Nanobody edits against an Fe2OG dioxygenase domain-containing protein

The target was an Fe2OG dioxygenase domain-containing protein from Miridae, or possibly one domain of it. The site spanned strands and loops that mixed hydrophobic and charged side chains.

Target sequence: MRYEALSDLYYLPNFITENEENFIFDKVNSAPKPKWVQLLNRRLQNWGGNPTKNGMILEPIPTWLQIFMDRIDQLDAFNDGQIKTNHVLVNEYLPGQGIMPHEDGPMFYPTIATISCGSGTVLKFERKPIQDCDTEDANDLPQNVSLYLERRSLVLVKGHLYRNYLHSIEELKSDRISTEICNLSSLDYQDGDRIDRDTRLSLTIRHALKVCKLKLRLGR

Starting nanobody: QVQLVESGGGLVQPGGSLRLSCAASGSTVSDFNMGWYRQAPGEQRESVASMARVGYTRYADSVKGRFTISRDNAKNTVALQMNSLKPEDTAVYYCHAEDFGGLIESDYWGQGTQVTVSS

The predicted pose of the binder on its target:
Amino acid sequence: MRYEALSDLYYLPNFITENEENFIFDKVNSAPKPKWVQLLNRRLQNWGGNPTKNGMILEPIPTWLQIFMDRIDQLDAFNDGQIKTNHVLVNEYLPGQGIMPHEDGPMFYPTIATISCGSGTVLKFERKPIQDCDTEDANDLPQNVSLYLERRSLVLVKGHLYRNYLHSIEELKSDRISTEICNLSSLDYQDGDRIDRDTRLSLTIRHALKVCKLKLRLGR
Amino acid sequence: QVQLVESGGGLVQPGGSLRLSCAASGSTVSDFNMGWYRQAPGEQRESVASMARVGYTRYADSVKGRFTISRDNAKNTVALQMNSLKPEDTAVYYCHAEDFGGLIESDYWGQGTQVTVSS
């Protein structure tokens, strides 16, 4: 099915191998305890720097993670390849966990690249209330978009899907595949299938627009 | 800087009602995803109800139809109306605010208010 808004949505199944998936789990789970931040419905790790209100304070990205960022950079998805990714948010979702409708906001270049590991999930987009930013195409946009993210897949979310939609993951222990799943033709699943969730790691790879090359002036 | 203060807890008989209130200071409740969580002794903290910044609400299955989350932007508060209370609703209830898309992905918790449902 063709949607005008879906020109900003790319889904690549099997973007990483099973061995790479296991490697990512190993490296993420080997992180020092202080690298983890426990939020209500997930825990996360920030790589590439610490975001602040004055920009991201750059930190070196470990070699194991840079490999995947370089692979994303080779897709030229960030300003036609003129921008290199510099930030990775690792999220861990257990079955029944999710994330409420939100936007990633203006500190990032408006492209999100997300690698999914360990489990699938449904990523939902809902159109934002009337906004004065980049509303030119809003009248032709679908109100709701649902995408099934398989393990080992890549999703790219660009342009008006980034700017004009809130995205979320429902707090479910299983997902039902339906004809409303916009990438159904790219899946190994069929309408009516029910898929139990397991522990999901996601690597959300972005470009922070404003960076600080030095630590905060108030101290180390 | 952001502070959340719960009120309205107490002792109530089964079948009764309570209204919890969460007053925010240091920021505006409409800038956050707001929620109510509860923790009974010896158990993990669990989601009860939540409201996204844009007003989208979610409820735990165990409280659907009995509890209602609401937001009053003028008073800078979030409330939880709890009806048809059961002994299993006994817990400390916490107000929660979560910041997205900003400088730091972080959350804030109130100190909690005890709700006891007992005959």

All structures and outcomes here are a structural model's predictions, plausible but never measured. Numbering is sequential along each chain, and residues belong to the nanobody unless marked as the target's. Each round was compared with the reference, the best design up to that point.

Round 1 made M51L in CDR2 of the starting design, which had no reliable placement on the target. Predicted affinity was essentially unchanged, and the edit was dropped. The placement remained too uncertain to interpret.

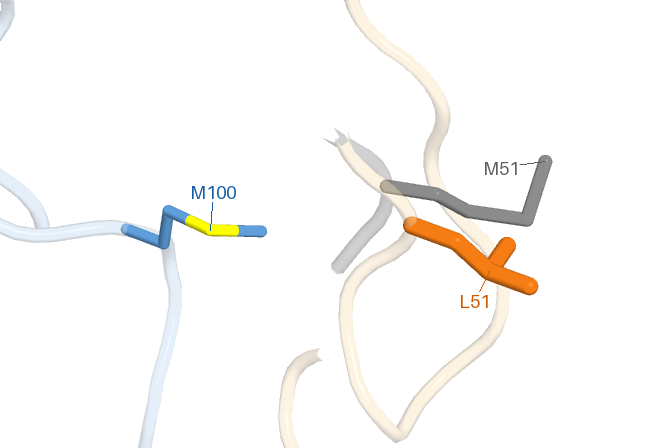
M51L near target M100, with the old side chain gray, the new one orange and the target blue. Each close-up shows one of several predicted models, with close polar atoms joined by dashes; some don't hold up in repeat predictions, and the text doesn't count them.

Round 2 combined R53F in CDR2 with G101I in CDR3, again with no dependable contacts beforehand. The pair scored below the reference and was discarded. No clear pose emerged to explain why.

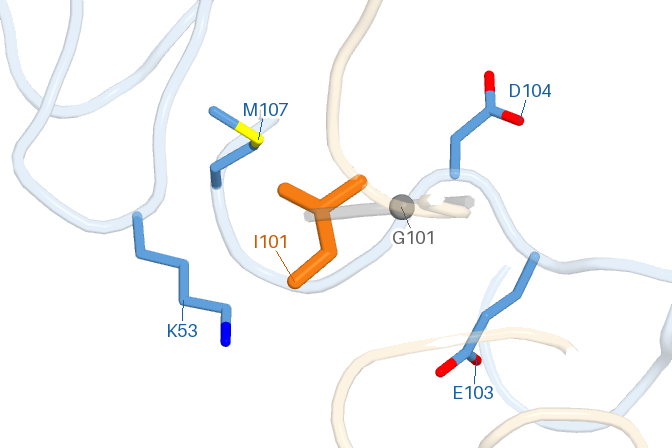
G101I with target K53, E103, D104 and M107.

Round 3 introduced T28S/G102L, in CDR1 and CDR3, into the same unplaced nanobody. Predicted affinity increased, and this became the reference. A defined pose appeared, with L102 against target P106 and M107 and S28 making no lasting contact. The hydrophobic leucine probably helped seat CDR3, although the edits were not separated.

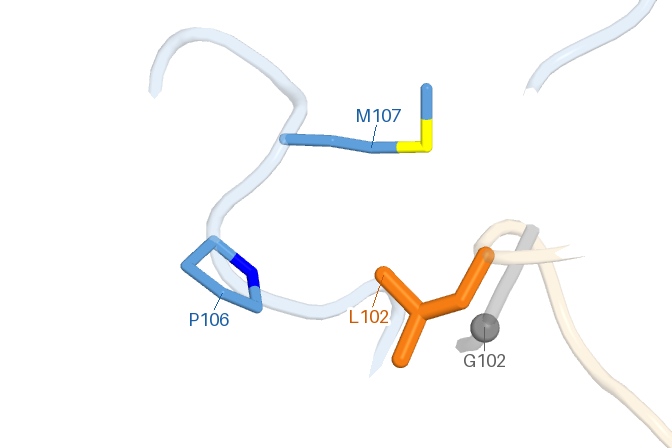
G102L with target P106 and M107.

Round 4 tested S50W/G101V. In CDR2, S50 had grazed target M100, while G101 had no consistent partner. The pair was predicted to be harmless but no better, and was not kept. W50 rested on target M100, V101 on target G105 and I104 on target N46, but D107 lost its hydrogen bond to the target L40 backbone, perhaps cancelling those gains.

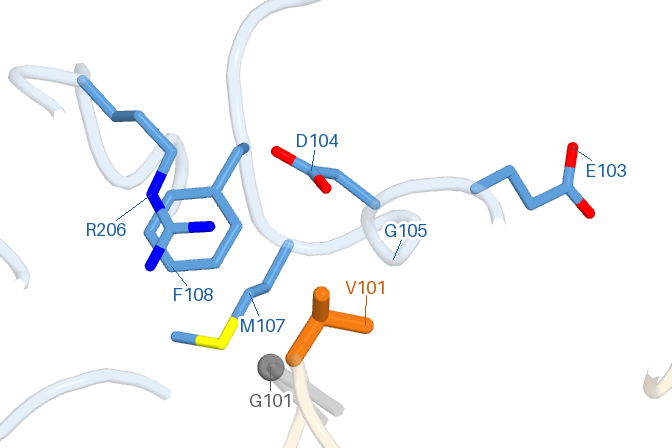
G101V with target E103, D104, G105 and M107.

Round 5 made N33A/L102Y. In CDR1, N33 had touched target M100 and hydrogen-bonded to the target P101 backbone, and L102 had lain on target P106 and M107. The modelled interaction became far stronger, and both edits were carried forward. A33 still touched target M100, while Y102 hydrogen-bonded to target E103 and covered target G105 and P106. Framework Y37 gained a hydrogen bond to target E171, and CDR2 gained packing on target P101 and L166. The nanobody may have settled more closely, through either edit or both.

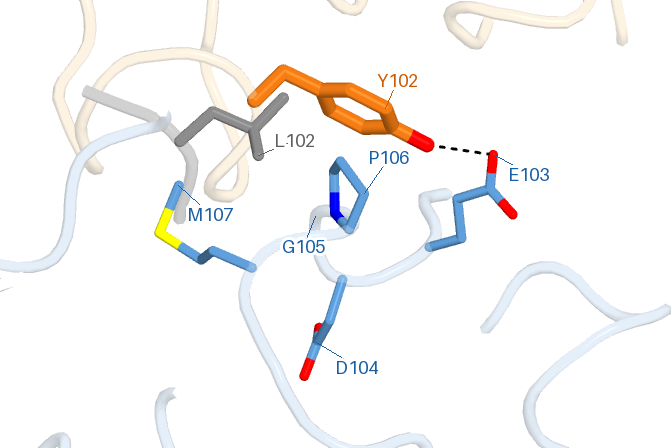
L102Y with target E103, G105, P106 and M107.

Round 6 tried V54Y in CDR2, where valine had contacted target K128 and L166. Predicted affinity decreased, so valine stayed. Y54 hydrogen-bonded to target E103 and met target K128 and P129, but Y102 lost its packing on target G105 and P106, and H96 left target L40. Despite gains elsewhere, the bulky ring seemed to disturb CDR3.

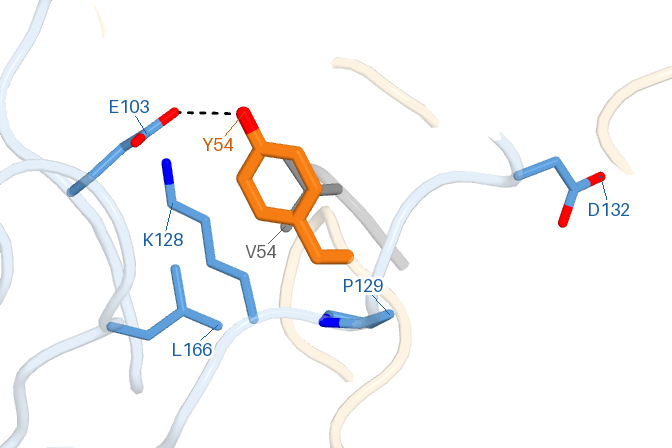
V54Y with target E103, K128, P129 and L166.

Round 7 introduced A33Y/F100Q. A33 had touched target M100, while F100 in CDR3 had nestled against target I99, M100 and H102 and shared a backbone hydrogen bond with target G105. The design scored far below the reference and was rejected. It could no longer be placed reliably. Crowding at position 33, loss of the phenyl ring, or both could have been responsible.

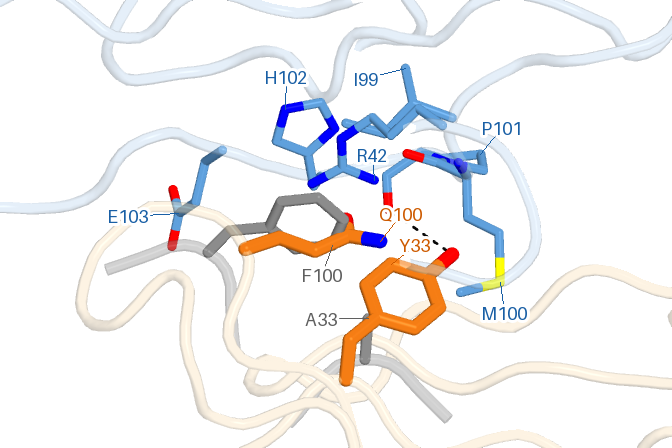
A33Y/F100Q with target I99, M100, P101 and H102.

Round 8 tested R58I/L103F. In CDR2, R58 had lain on target P101, with a salt bridge to target E126 and a hydrogen bond to target S168. In CDR3, L103 had met target K53 through packing and a backbone hydrogen bond. Predicted affinity was lower, and the reference stood. F103 shifted its backbone bond to target T52, while I58 kept only the contact with target P101, and Y37 lost hydrogen bonds to target N41 and E171. The missing polar contacts were a plausible cause.

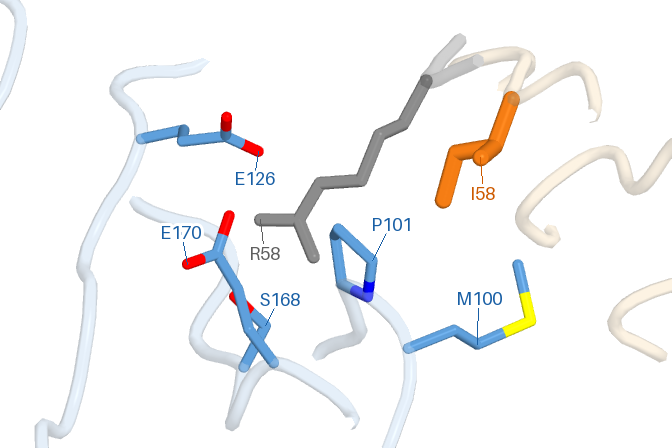
R58I with target P101, E126, S168 and E170.

Round 9 made G101M, where glycine had only skimmed target G105, P106 and M107. The edit was predicted to be helpful and was adopted. M101 packed against target G105 and P106, and framework R45 gained a hydrogen bond to the target L40 backbone, although A33 and F100 eased off target M100. A flexible, unbranched chain may have suited this loop, since the earlier pairs containing isoleucine or valine here brought no gain.

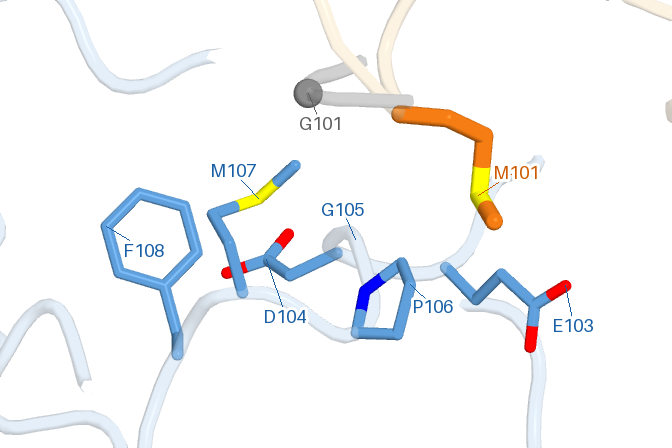
G101M with target G105, P106 and M107.

Round 10 tried Y56V/I104Y. In CDR2, Y56 had covered target P101, E126 and L166 and hydrogen-bonded to that glutamate, while I104 in CDR3 had touched target N46 and P51. The design scored about level with the reference and was set aside. V56 contacted target E126, P129 and L166, and Y104 retained target P51, suggesting that the remaining packing sufficed.

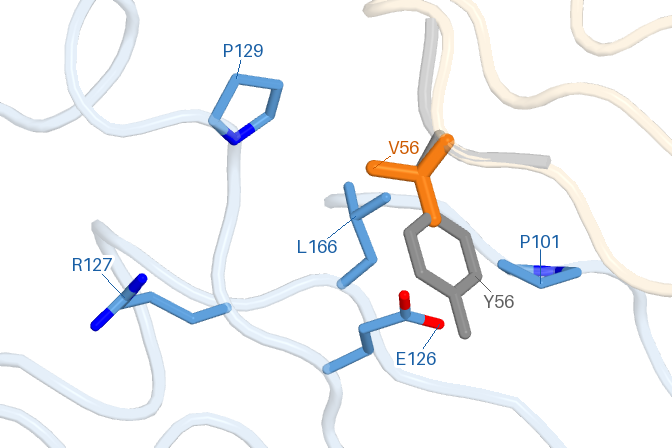
Y56V with target P101, E126, P129 and L166.

Round 11 introduced M34T/E105P. In CDR1, M34 had brushed target M100, and in CDR3, E105 had made marginal contact with target V37, L39 and L44. The modelled interaction got stronger, making this the reference. T34 remained peripheral, whereas P105 sat against target L44 and L89. A nonpolar ring probably suited these leucines better than a carboxylate, though a contribution from T34 could not be excluded.

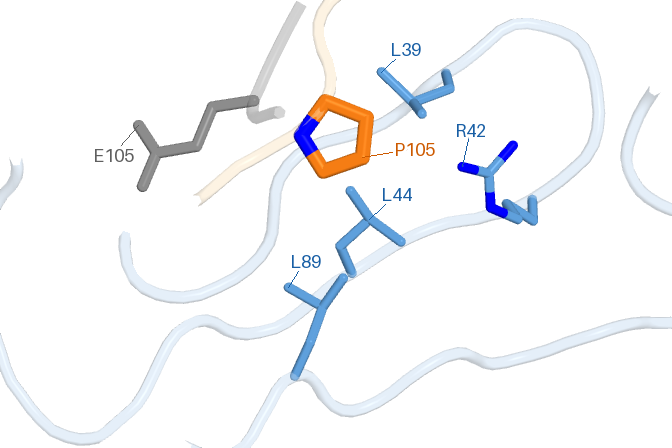
E105P with target L39, R42, L44 and L89, the old binder laid onto the new pose.

Round 12 made D31E at a CDR1 position without a persistent target contact. Predicted affinity hardly moved, and aspartate was retained. E31 found no partner either, consistent with a position outside the interface.

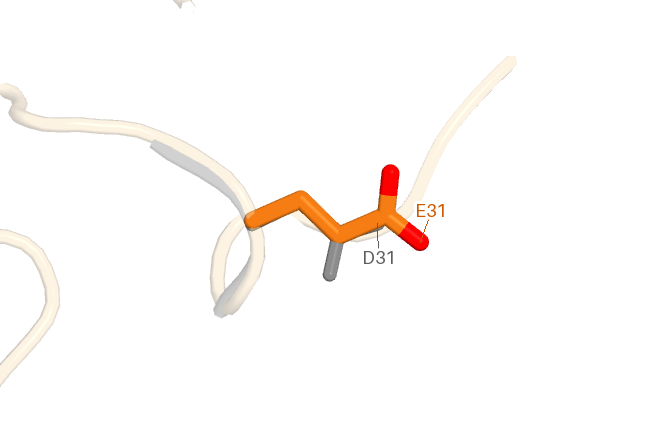
D31E, with no target residue close enough to draw.

Round 13 tested Y56E/L103V. Y56 had rested on target P101, E126 and L166, and L103 by now lay among target P51, M56, H87, M107 and F108. The pair was predicted to be harmful and was dropped. V103 kept the same partners, but E56 packed only on target L166 and brought its negative charge near target E126. Repulsion was the likelier explanation, given that neutral valine had been tolerated at position 56.

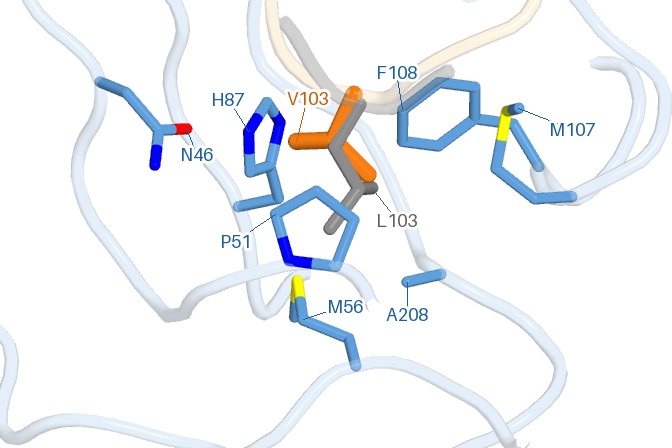
L103V with target P51, M56, H87, M107 and F108.

Round 14 tried Y102L, restoring leucine where tyrosine now only grazed target M107 and F108. Predicted affinity was higher, and the edit was kept. L102 itself just brushed target M107, while M101 gained packing on target G105 and L103 lost it on target M107. Tyrosine's earlier role had apparently lapsed as the loop changed, but the contacts did not clearly explain the gain.

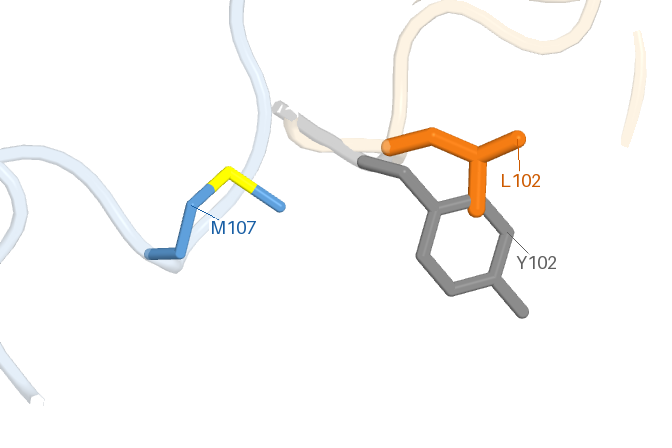
Y102L with target M107.

Round 15 made E98N in CDR3, where glutamate had formed a salt bridge with target R42. Predicted affinity decreased sharply, and the edit was rejected. N98 scarcely reached target L39, R42 and M100, and contacts elsewhere with target L40, D132 and K173 disappeared. The charge pair had probably served as an anchor.

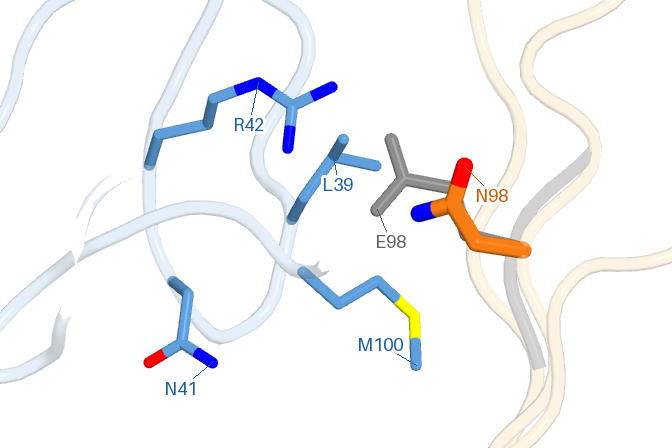
E98N with target L39, R42 and M100.

Round 16 tested E98D at the same partner of target R42. The modelled interaction became much weaker, so glutamate remained. D98 formed no salt bridge and only skimmed target M100. Aspartate keeps the charge but is one methylene shorter, so the position appeared to require reach as well as charge.

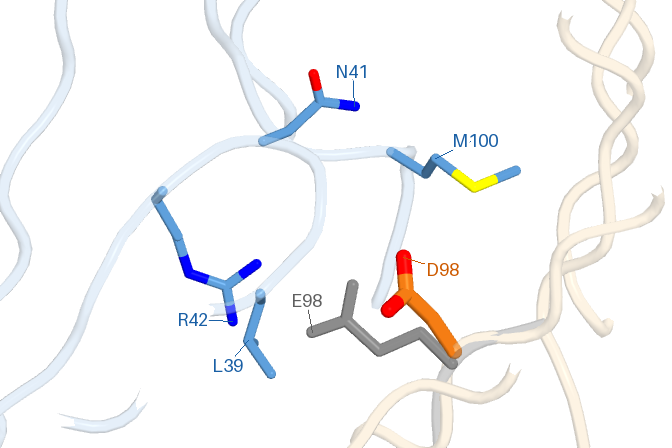
E98D with target L39, R42 and M100.

Round 17 introduced S50L/R58K. S50 had lain against target M100, and R58 had engaged target P101, E126 and S168. Predicted affinity was about the same, and the reference stood. L50 stayed on target M100, while K58 kept target P101 and formed a salt bridge with target E170 instead. Unlike isoleucine, lysine could pair with a nearby acid, which may explain the tolerance.

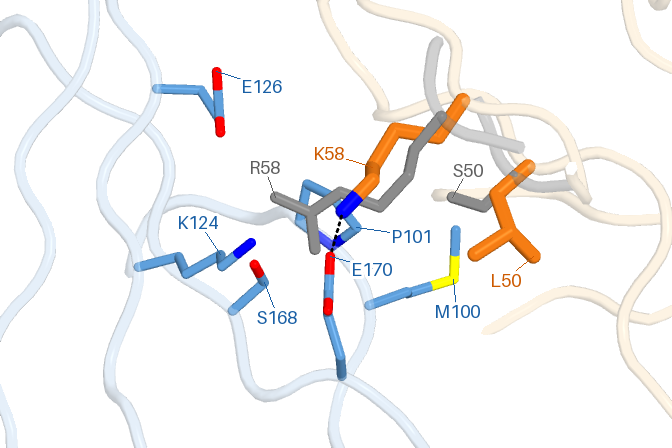
S50L/R58K with target M100, P101, E126 and E170.

Round 18 tried V54M/F100L. V54 had touched target D132 and L166, and F100 had touched target I99 and H102. The design scored below the reference and was not kept. M54 exchanged target L166 for target K128, L100 retained its partners, and Y56 lost target P101. Extra length at position 54 or a smaller surface at position 100 might have loosened the fit.

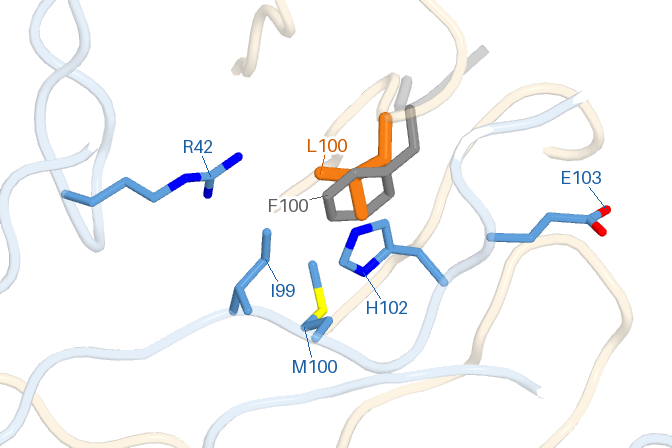
F100L with target I99, M100 and H102.

The best design was that of round 14, carrying T28S/N33A/M34T/G101M/G102L/E105P. It scored far above the start and had a confidently predicted interface.

Final nanobody: QVQLVESGGGLVQPGGSLRLSCAASGSSVSDFATGWYRQAPGEQRESVASMARVGYTRYADSVKGRFTISRDNAKNTVALQMNSLKPEDTAVYYCHAEDFMLLIPSDYWGQGTQVTVSS

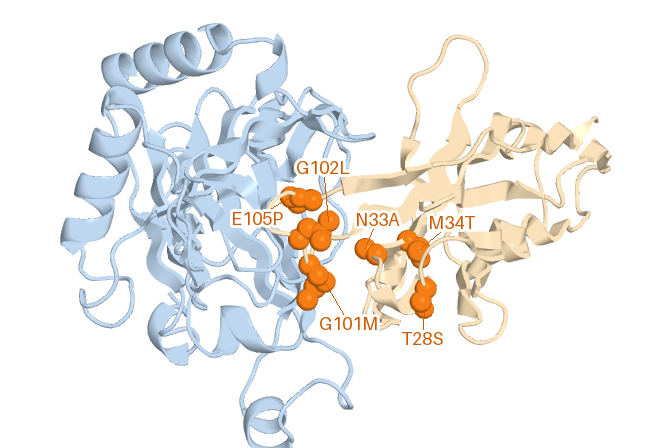
The final complex, with the target pale blue, the binder pale orange and side chains that differ from the start as orange spheres.

Overall, the predictions favored a CDR3 with glutamate at position 98, reaching target R42, followed by a hydrophobic stretch. This placed F100 on target I99 and H102, M101 on target G105 and P106, L103 among target P51, M56, H87 and F108, and P105 on target L89. In CDR2 they favored a compact V54, an uncharged residue at 56 and a positive one at 58, near target E126 and E170. Framework Y37, R45 and W109 completed the interface around target L40. The predictions most clearly disfavored shortening E98, with or without its charge, and also disfavored a bulky ring at 54. Paired edits argued, less certainly, against a large residue at 33, an acid at 56, a neutral residue at 58 and loss of the aromatic ring at 100.